Engineer: The target is a sugar ABC transporter permease from Pseudanabaena, possibly just one domain of it, and the design is a 74-residue minibinder.

Target: MAVNVYVNLEVVDPSLDAEDLQGATRNLLKQVRAVDGVESADLIAVTDVPEGAMALGGFVVGLLTAEVSAANLQKLGGFLKDRIVGKTLKMSVEAYGKKIAIEGSSQVEFEYALQKANEQIAQWASESQSGN

Starting binder: MKKKKYIPAYIAKAEDGNYYLTVPPNMKPKELEIGEVRKLFSPAILGSEIVSYELFKVKSFEEAFDLYLKKINQ

Structure prediction before any mutation:
Amino acid sequence: MAVNVYVNLEVVDPSLDAEDLQGATRNLLKQVRAVDGVESADLIAVTDVPEGAMALGGFVVGLLTAEVSAANLQKLGGFLKDRIVGKTLKMSVEAYGKKIAIEGSSQVEFEYALQKANEQIAQWASESQSGN
Amino acid sequence: MKKKKYIPAYIAKAEDGNYYLTVPPNMKPKELEIGEVRKLFSPAILGSEIVSYELFKVKSFEEAFDLYLKKINQ
């Protein structure tokens, strides 16, 4: 069954200042929008986060959100792994009114967390459809 | 002299009803004030106030993530 999930992504790179980091994030945003199954993606407005988040031009630095089909979450994860070499990625995935936050520090940890999150979402989808 | 290597897993419950996990690298497990725990999470990922947290001593991120999934499924 196809269901959409909401993905928040934060790109962290201490070697970049805020302008360069947001530039890299905007480039990532363009590429995320092109991934199969991504229905939308945007930066997150500063008004939608707690105080203390760093912002440029009204948007949170390093943060984007995407709506993607659950079936294509693995494609998005694989794309992100290949593009975030040398950077830290923090991610949350929201489905079925529940959220799984993935704040690992390495590609291996990100891969494990994403695989387990995808399995969990599939289990939740199966439980939702058990009446067939 | 042998030291057991444990890393901290902080699982925070937020006002939005969700649970959030962080496994900060290069930290030893220790109890923190809730405001200090808040600083371990990205405000962009965790967008609401933290109500409470639990600290777990784990040997790996995988162990921490398995605990986290059990927590959100209870």

How does it sit?

Analyst: Every structure and binding verdict here is computed, not measured. The binder's second helix lays F61, F65, Y68, L69 and I72 across a target surface that includes I100, Y112, A113 and K116. Its second strand meets target K99, and a loop carrying S42, A44 and I45 reaches target N8, E10, L63 and M91. This design is the first baseline.

Engineer: What about Y to F at position 20 and S to E at 52 in the binder?

Analyst: Y20 hydrogen-bonds to target K99 and rests against it and A101; S52 has no steady partner. The mutant is predicted to be tolerated, with no real change, so the baseline stays. F20 still touches K99 and E52 remains unengaged, suggesting that the hydroxyl is dispensable.

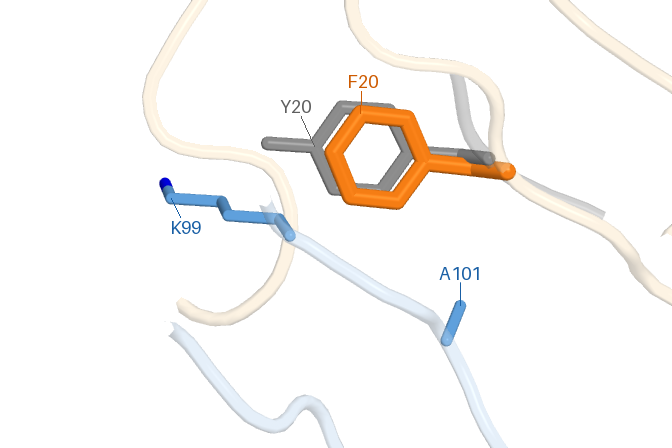
Y to F at position 20 near target K99 and A101, with the old side chain gray, the new one orange and target residues blue. The close-ups each come from a single predicted structure, whose polar contacts are dashed; the text counts only contacts that most of the models share.

Engineer: And Y to G at 68 with N to M at 73?

Analyst: Y68 covers target I100 and bonds to the A101 backbone, while N73 bonds to target Q120 and W124. The pair is predicted to be severely damaging. No reliable pose emerges, so the new contacts are unknown. Losing a ring and placing flexible glycine in a helix could both hurt.

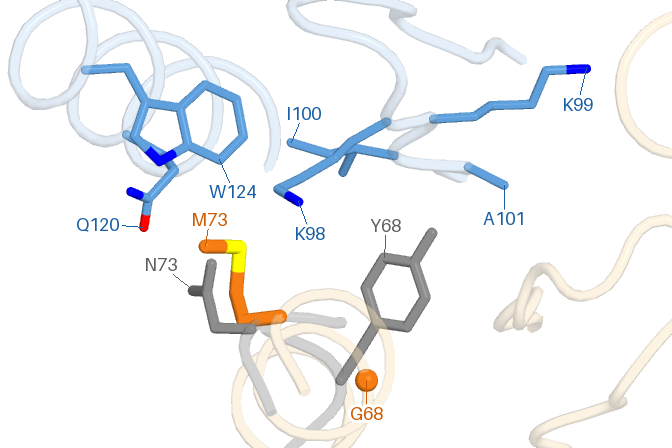
Y to G at 68 and N to M at 73, with target I100, A101, Q120 and W124.

Engineer: P to K at 25 and F to Y at 61?

Analyst: P25 grazes target S105, and F61 lies against target G104, E109 and A113. This is a predicted gain and becomes the baseline. K25 forms a salt bridge with target E109, and Y61 adds a hydrogen bond to the target's E103 backbone. Either could help at this acidic patch.

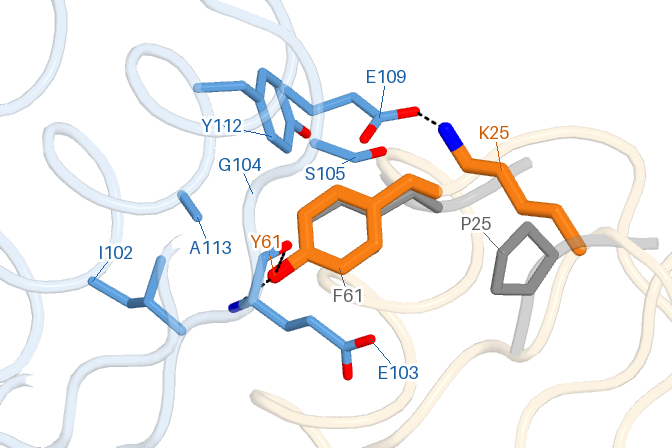
P to K at 25 and F to Y at 61, with target E103, S105, E109 and A113.

Engineer: Y to F at 20 again, now with P to A at 43?

Analyst: Y20 now only brushes target K99 and A101, as P43 does target P50 through A53. The mutant is more likely to bind, by the model, and both replacements carry forward. F20 settles against K99 and A101, and the backbones of binder A43 and A44 bond to target E10. Alanine may matter because it has the backbone NH that proline lacks, though it is not tested alone.

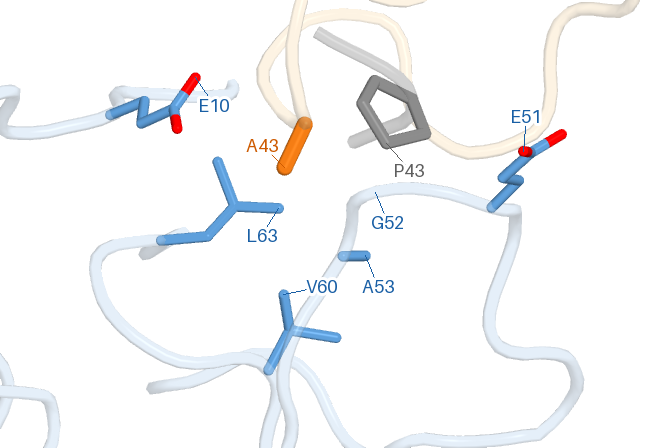
P to A at 43, with target E10, G52 and A53.

Engineer: V to I at 23 and K to I at 25?

Analyst: The V23 backbone bonds to target E103, and K25 engages target S105 and E109. The combination is computed to be unfavorable. I23 has no stable contact and I25 hardly reaches S105. Losing the salt bridge is a plausible cause, though the loop's backbone bonds to target E10 also go.

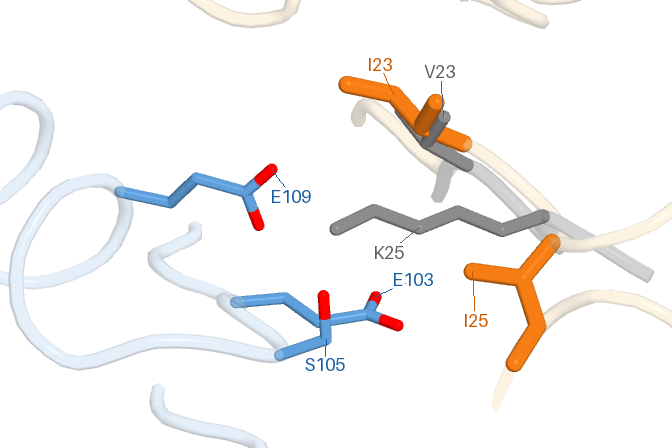
V to I at 23 and K to I at 25, with target E103, S105 and E109.

Engineer: Take A to Q at 44, E to L at 62, Y to F at 68 and N to D at 73.

Analyst: On the target, A44 bonds through its backbone to E10 and S92 and touches K90. E62 meets Y112, Y68 holds I100 and A101, and N73 bonds to Q120 and Q123. The result is a large predicted loss. Q44, L62 and F68 keep some packing, but the hydrogen bonds from 44, 68 and 73 vanish, which together may explain it.

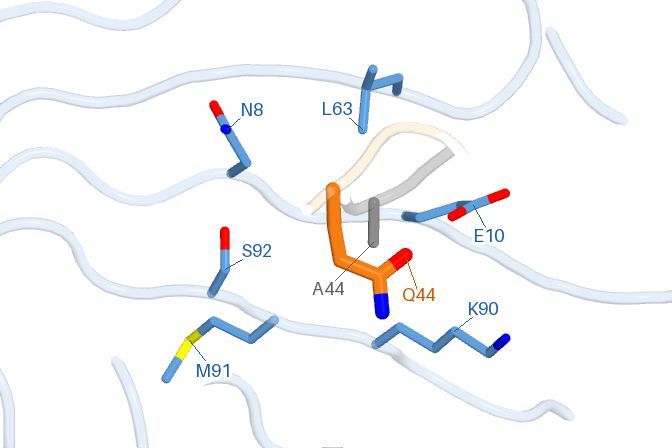
A to Q at 44, with target E10, K90 and S92.

Engineer: L to V at 40, A to I at 44, S to E at 48 and E to I at 62?

Analyst: L40 makes a backbone bond to target K90, and S48 bonds to target K99; A44 and E62 sit as just described. This set is predicted to stabilize the complex and becomes the baseline. I44 nestles among target N8, L9, K90, M91 and S92, E48 forms a salt bridge with K99, and V40 and I62 keep their predecessors' contacts. Binder T22, F41 and S42 gain bonds to K90. Fuller packing and charge pairing probably share the credit.

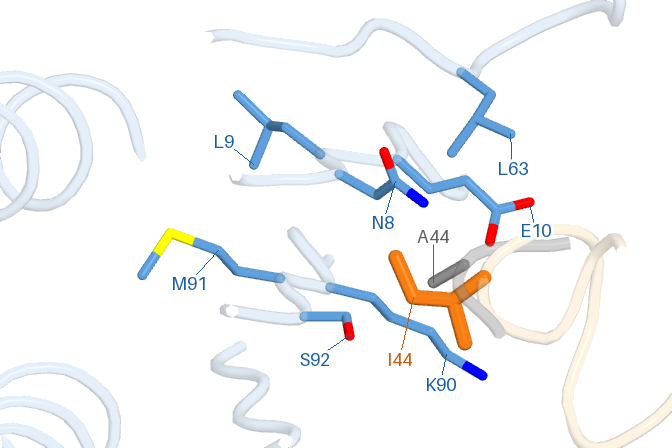
A to I at 44, with target N8, L9, K90, M91 and S92.

Engineer: T to R at 22 and A to F at 43?

Analyst: T22 bonds to both target K90 and E103; A43 bonds to target E10 and touches L63. The mutant is far less likely to bind, by the model. R22 pairs with E103 but brings positive charge beside K90, and F43 loses the E10 bond. Repulsion and crowding may explain why binder V40 and F41 release K90.

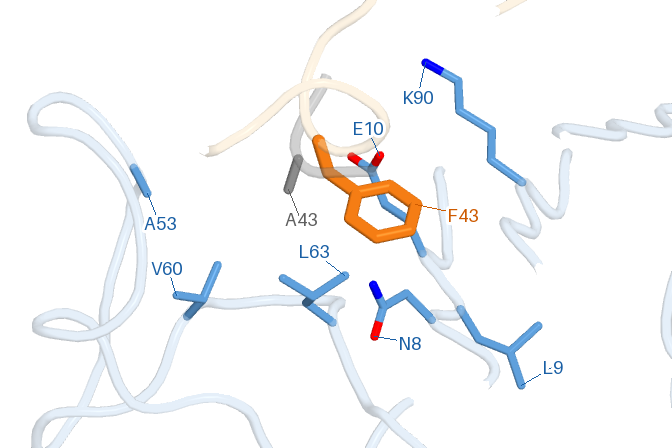
A to F at 43, with target E10, L63 and K90.

Engineer: L to K at 21 and D to N at 66?

Analyst: L21 skims target A101 and E103, and D66 bonds to target Y112. These replacements are predicted to destabilize the complex greatly. Yet K21 gains a salt bridge to E103 and N66 keeps its bond, so the local contacts don't explain it. Binder V40 and F41 lose target K90, perhaps because the leucine supports the binder's fold.

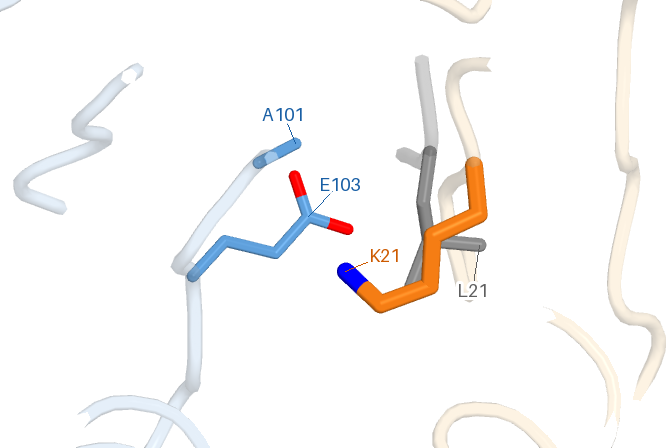
L to K at 21, with target A101 and E103.

Engineer: N to D at 18, F to H at 20, K to N at 39 and A to F at 43?

Analyst: N18 touches target K98 and bonds to the K99 backbone, F20 leans on K99, K39 grazes target G52, and A43 meets target E10 and L63. The set is computed to be strongly unfavorable. D18 loses its bond, H20 scarcely touches K99, and N39 has no partner. F43 keeps E10 but trades L63 for target A53. Bonds to target K90 break again, hinting that a ring at 43 displaces the loop.

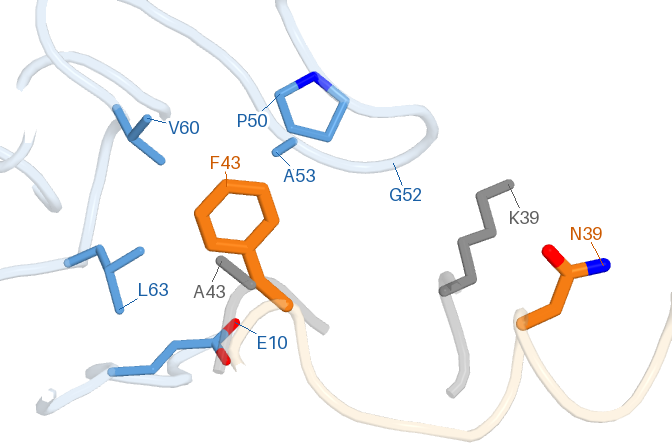
K to N at 39 and A to F at 43, with target E10, G52, A53 and L63.

Engineer: Y to N at 19 and T to D at 22?

Analyst: Y19 has only slight contact with target K99, while T22 bridges target K90 and E103. It is a predicted loss. N19 stays marginal, and D22 pairs with K90 but sits near the like charge of E103. This mirrors arginine: between opposite charges, a neutral hydroxyl seems the better fit.

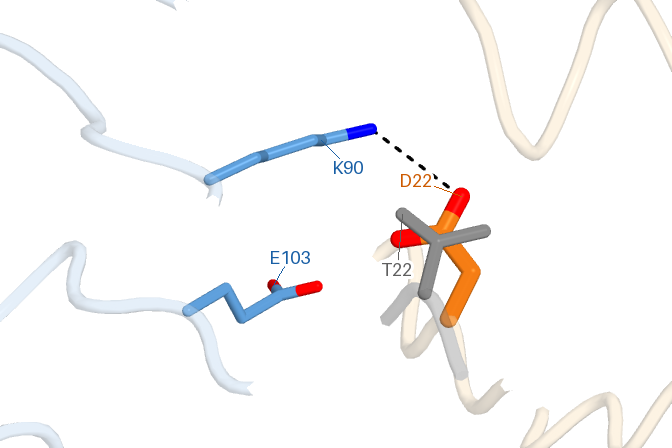
T to D at 22, with target K90 and E103.

Engineer: K to F at 25 and E to Y at 48?

Analyst: K25 pairs with target E109 and bonds to S105, and E48 pairs with target K99. The replacements are predicted to be highly damaging. F25 rests on S105 and Y48 hydrogen-bonds to K99, but that apparently cannot make up for two lost salt bridges.

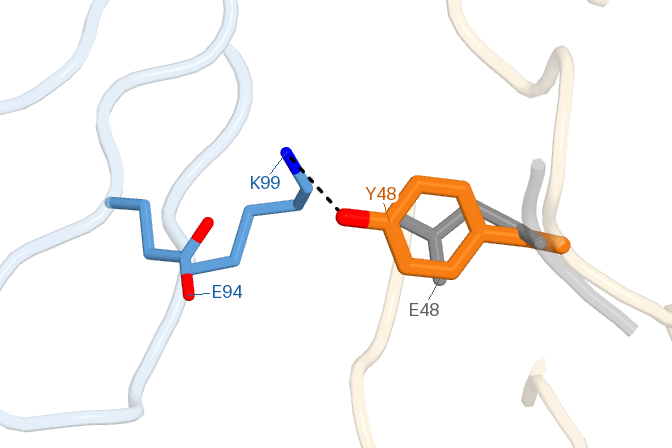
E to Y at 48, with target E94 and K99.

Engineer: K to Q at 39 and F to W at 65?

Analyst: K39 brushes target G52, and F65 sits among target I102, Y112, A113 and K116. By the model, this mutant is less likely to bind. Q39 finds no steady partner, W65 exchanges I102 for target I100, and bonds to target K90 drop away. The larger ring may shift the binder.

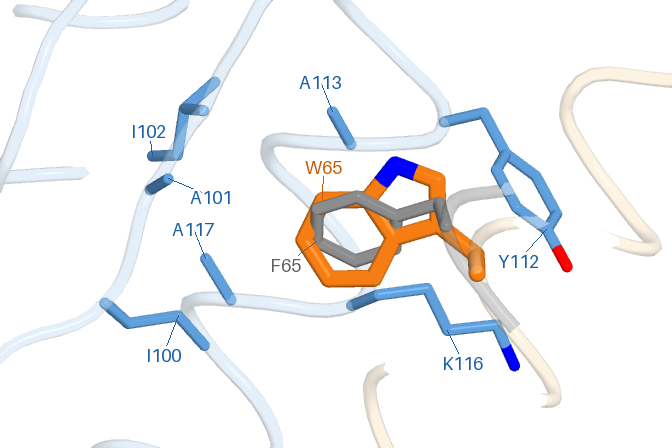
F to W at 65, with target I100, I102, Y112, A113 and K116.

Engineer: T to A at 22, S to G at 42, I to V at 62 and N to E at 73?

Analyst: On the target, T22 bonds to K90 and E103, S42 to E10 and K90, and N73 to Q120 and Q123; I62 touches Y112. The mutant is computed to be unfavorable. V62 keeps Y112, but A22, G42 and E73 make only glancing contact, so missing hydrogen bonds are the likely cost.

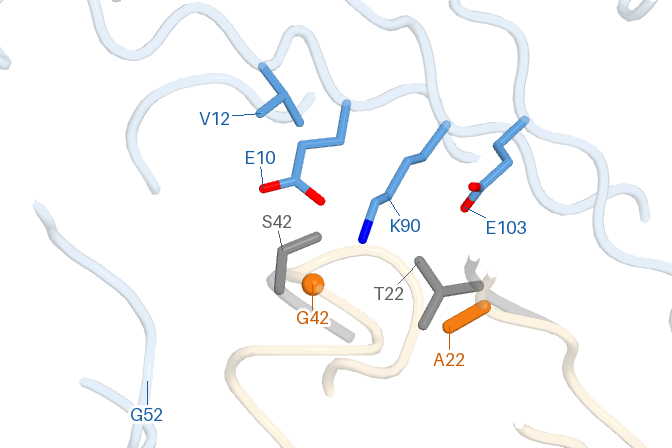
T to A at 22 and S to G at 42, with target E10, K90 and E103.

Engineer: L to F at 46 and I to N at 72?

Analyst: L46 lies against target P50 and L63, and I72 against target I100 and Q120. The pair is predicted to destabilize the complex. F46 reaches further, to the target's I44, V46 and V60, while N72 swaps its packing for a bond to the target's K99 backbone. Lost nonpolar cover on I100 may outweigh those additions, but the effects cannot be separated.

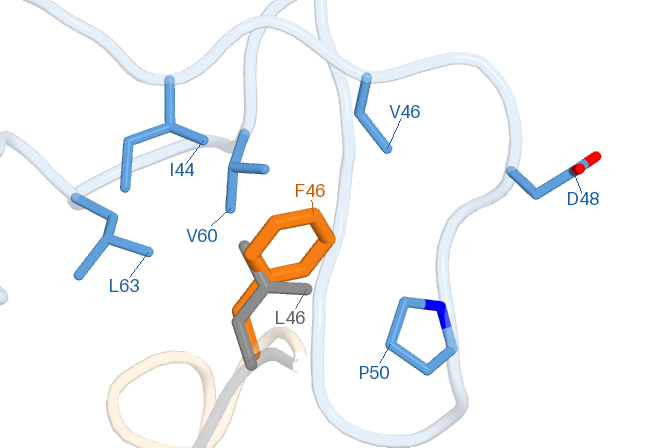
L to F at 46, with the target's I44, V46, P50, V60 and L63.

Engineer: N to E at 18, K to I at 25, R to K at 38 and I to L at 72?

Analyst: On the target, N18 meets K98 and K99, K25 holds S105 and E109, R38 touches E51, and I72 touches I100 and Q120. Together they give a predicted loss. E18 preserves its contacts, but I25 gives up the salt bridge, K38 disengages and L72 keeps only I100. The missing charge at 25 is again a suspect.

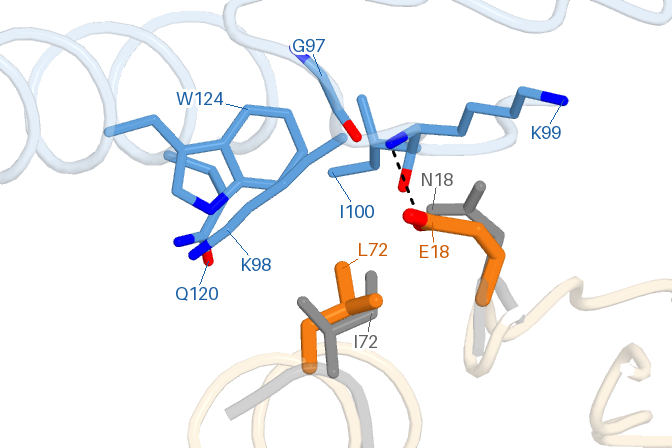
N to E at 18 and I to L at 72, with target K98, K99, I100 and Q120.

Engineer: Y to I at 19 and F to V at 65?

Analyst: Y19 skims target K99, and F65 spans target I102, Y112, A113 and K116. Binding becomes much less likely, by the model. I19 remains peripheral, and V65 reaches only Y112 and K116. Valine probably underfills the site and is a poor helix former, though losing Y19 could also disturb the fold.

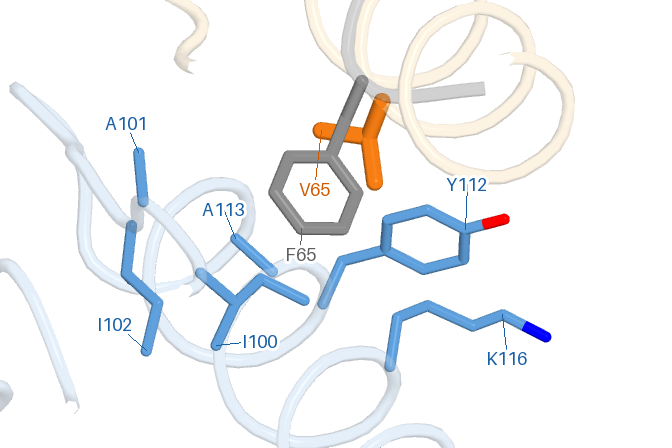
F to V at 65, with target I102, Y112, A113 and K116.

Engineer: N to D at 18, S to V at 42, F to L at 65 and D to A at 66?

Analyst: On the target, N18 meets K98 and K99, S42 bonds to E10 and K90, F65 occupies the site beside I102, and D66 bonds to Y112. This is predicted to be damaging. D18 loses K98, V42 trades its bonds for contact with target A53, L65 misses I102, and A66 disengages. Lost bonds and looser packing may both contribute.

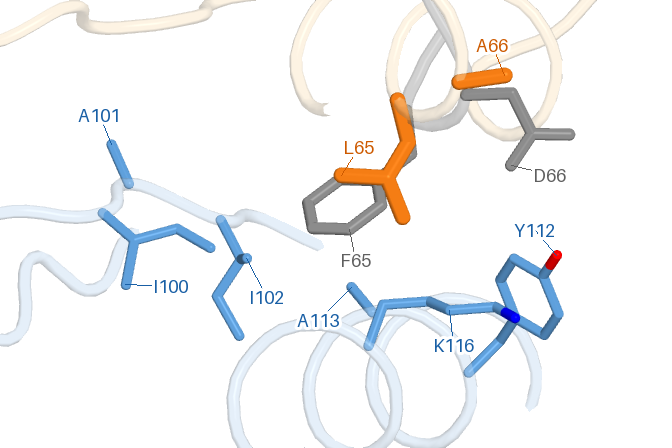
F to L at 65 and D to A at 66, with target I102, Y112, A113 and K116.

Engineer: Y to E at 19, A to G at 43, L to S at 46 and Y to S at 61?

Analyst: On the target, Y19 grazes K99, A43 meets E10 and L63, L46 touches P50 and L63, and Y61 bonds to the E103 backbone while covering E109 and A113. The set is computed to be unfavorable. E19 stays marginal, G43 and S46 both lose L63, and S61 keeps only E109. The smaller side chains probably leave gaps.

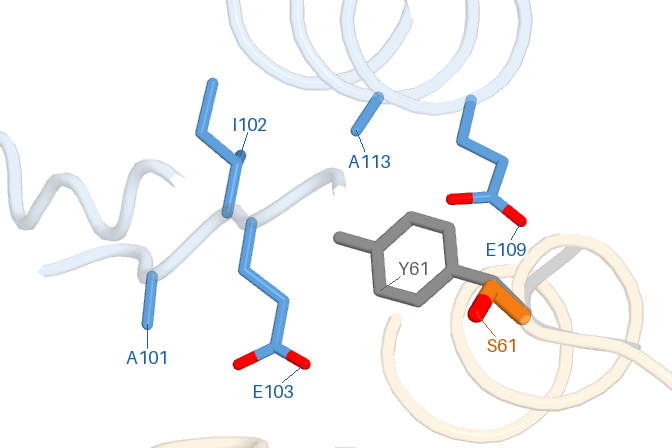
Y to S at 61, with target E103, E109 and A113.

Engineer: Which design comes out on top?

Analyst: The standing baseline, which adds F20, K25, V40, A43, I44, E48, Y61 and I62 to the start. It is far more likely to bind than the starting design, by the model, and its predicted interface is confident.

Final binder: MKKKKYIPAYIAKAEDGNYFLTVPKNMKPKELEIGEVRKVFSAIILGEEIVSYELFKVKSYIEAFDLYLKKINQ

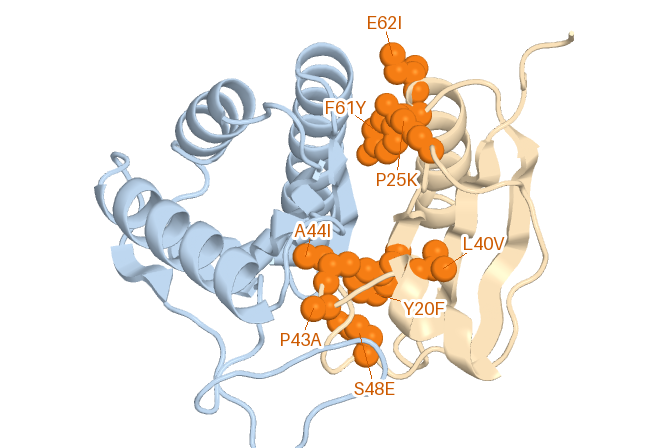
The whole final complex, with the target pale blue, the binder pale orange and side chains that differ from the start as orange spheres.

Engineer: So what does this target want from a binder?

Analyst: Replacements come in groups, so single-position preferences are inferences. The predictions favor a helix with aromatic rings at 61, 65 and 68 and a nonpolar residue at 72, covering the target around I100, I102 and Y112. Phenylalanine appears the right size at 65, and asparagine at 73 suits the target's glutamines. In the loop, they favor a small non-proline residue at 43 and isoleucine at 44, with backbones free to bond to target E10. They also favor lysine at 25 facing target E109, glutamate at 48 facing target K99, and neutral hydroxyls at 22 and 42, where target K90 lies near an acid. They disfavor a charge at 22, bulk at 43, shrinking the helix's rings, and swapping those salt bridges for hydrophobic contact.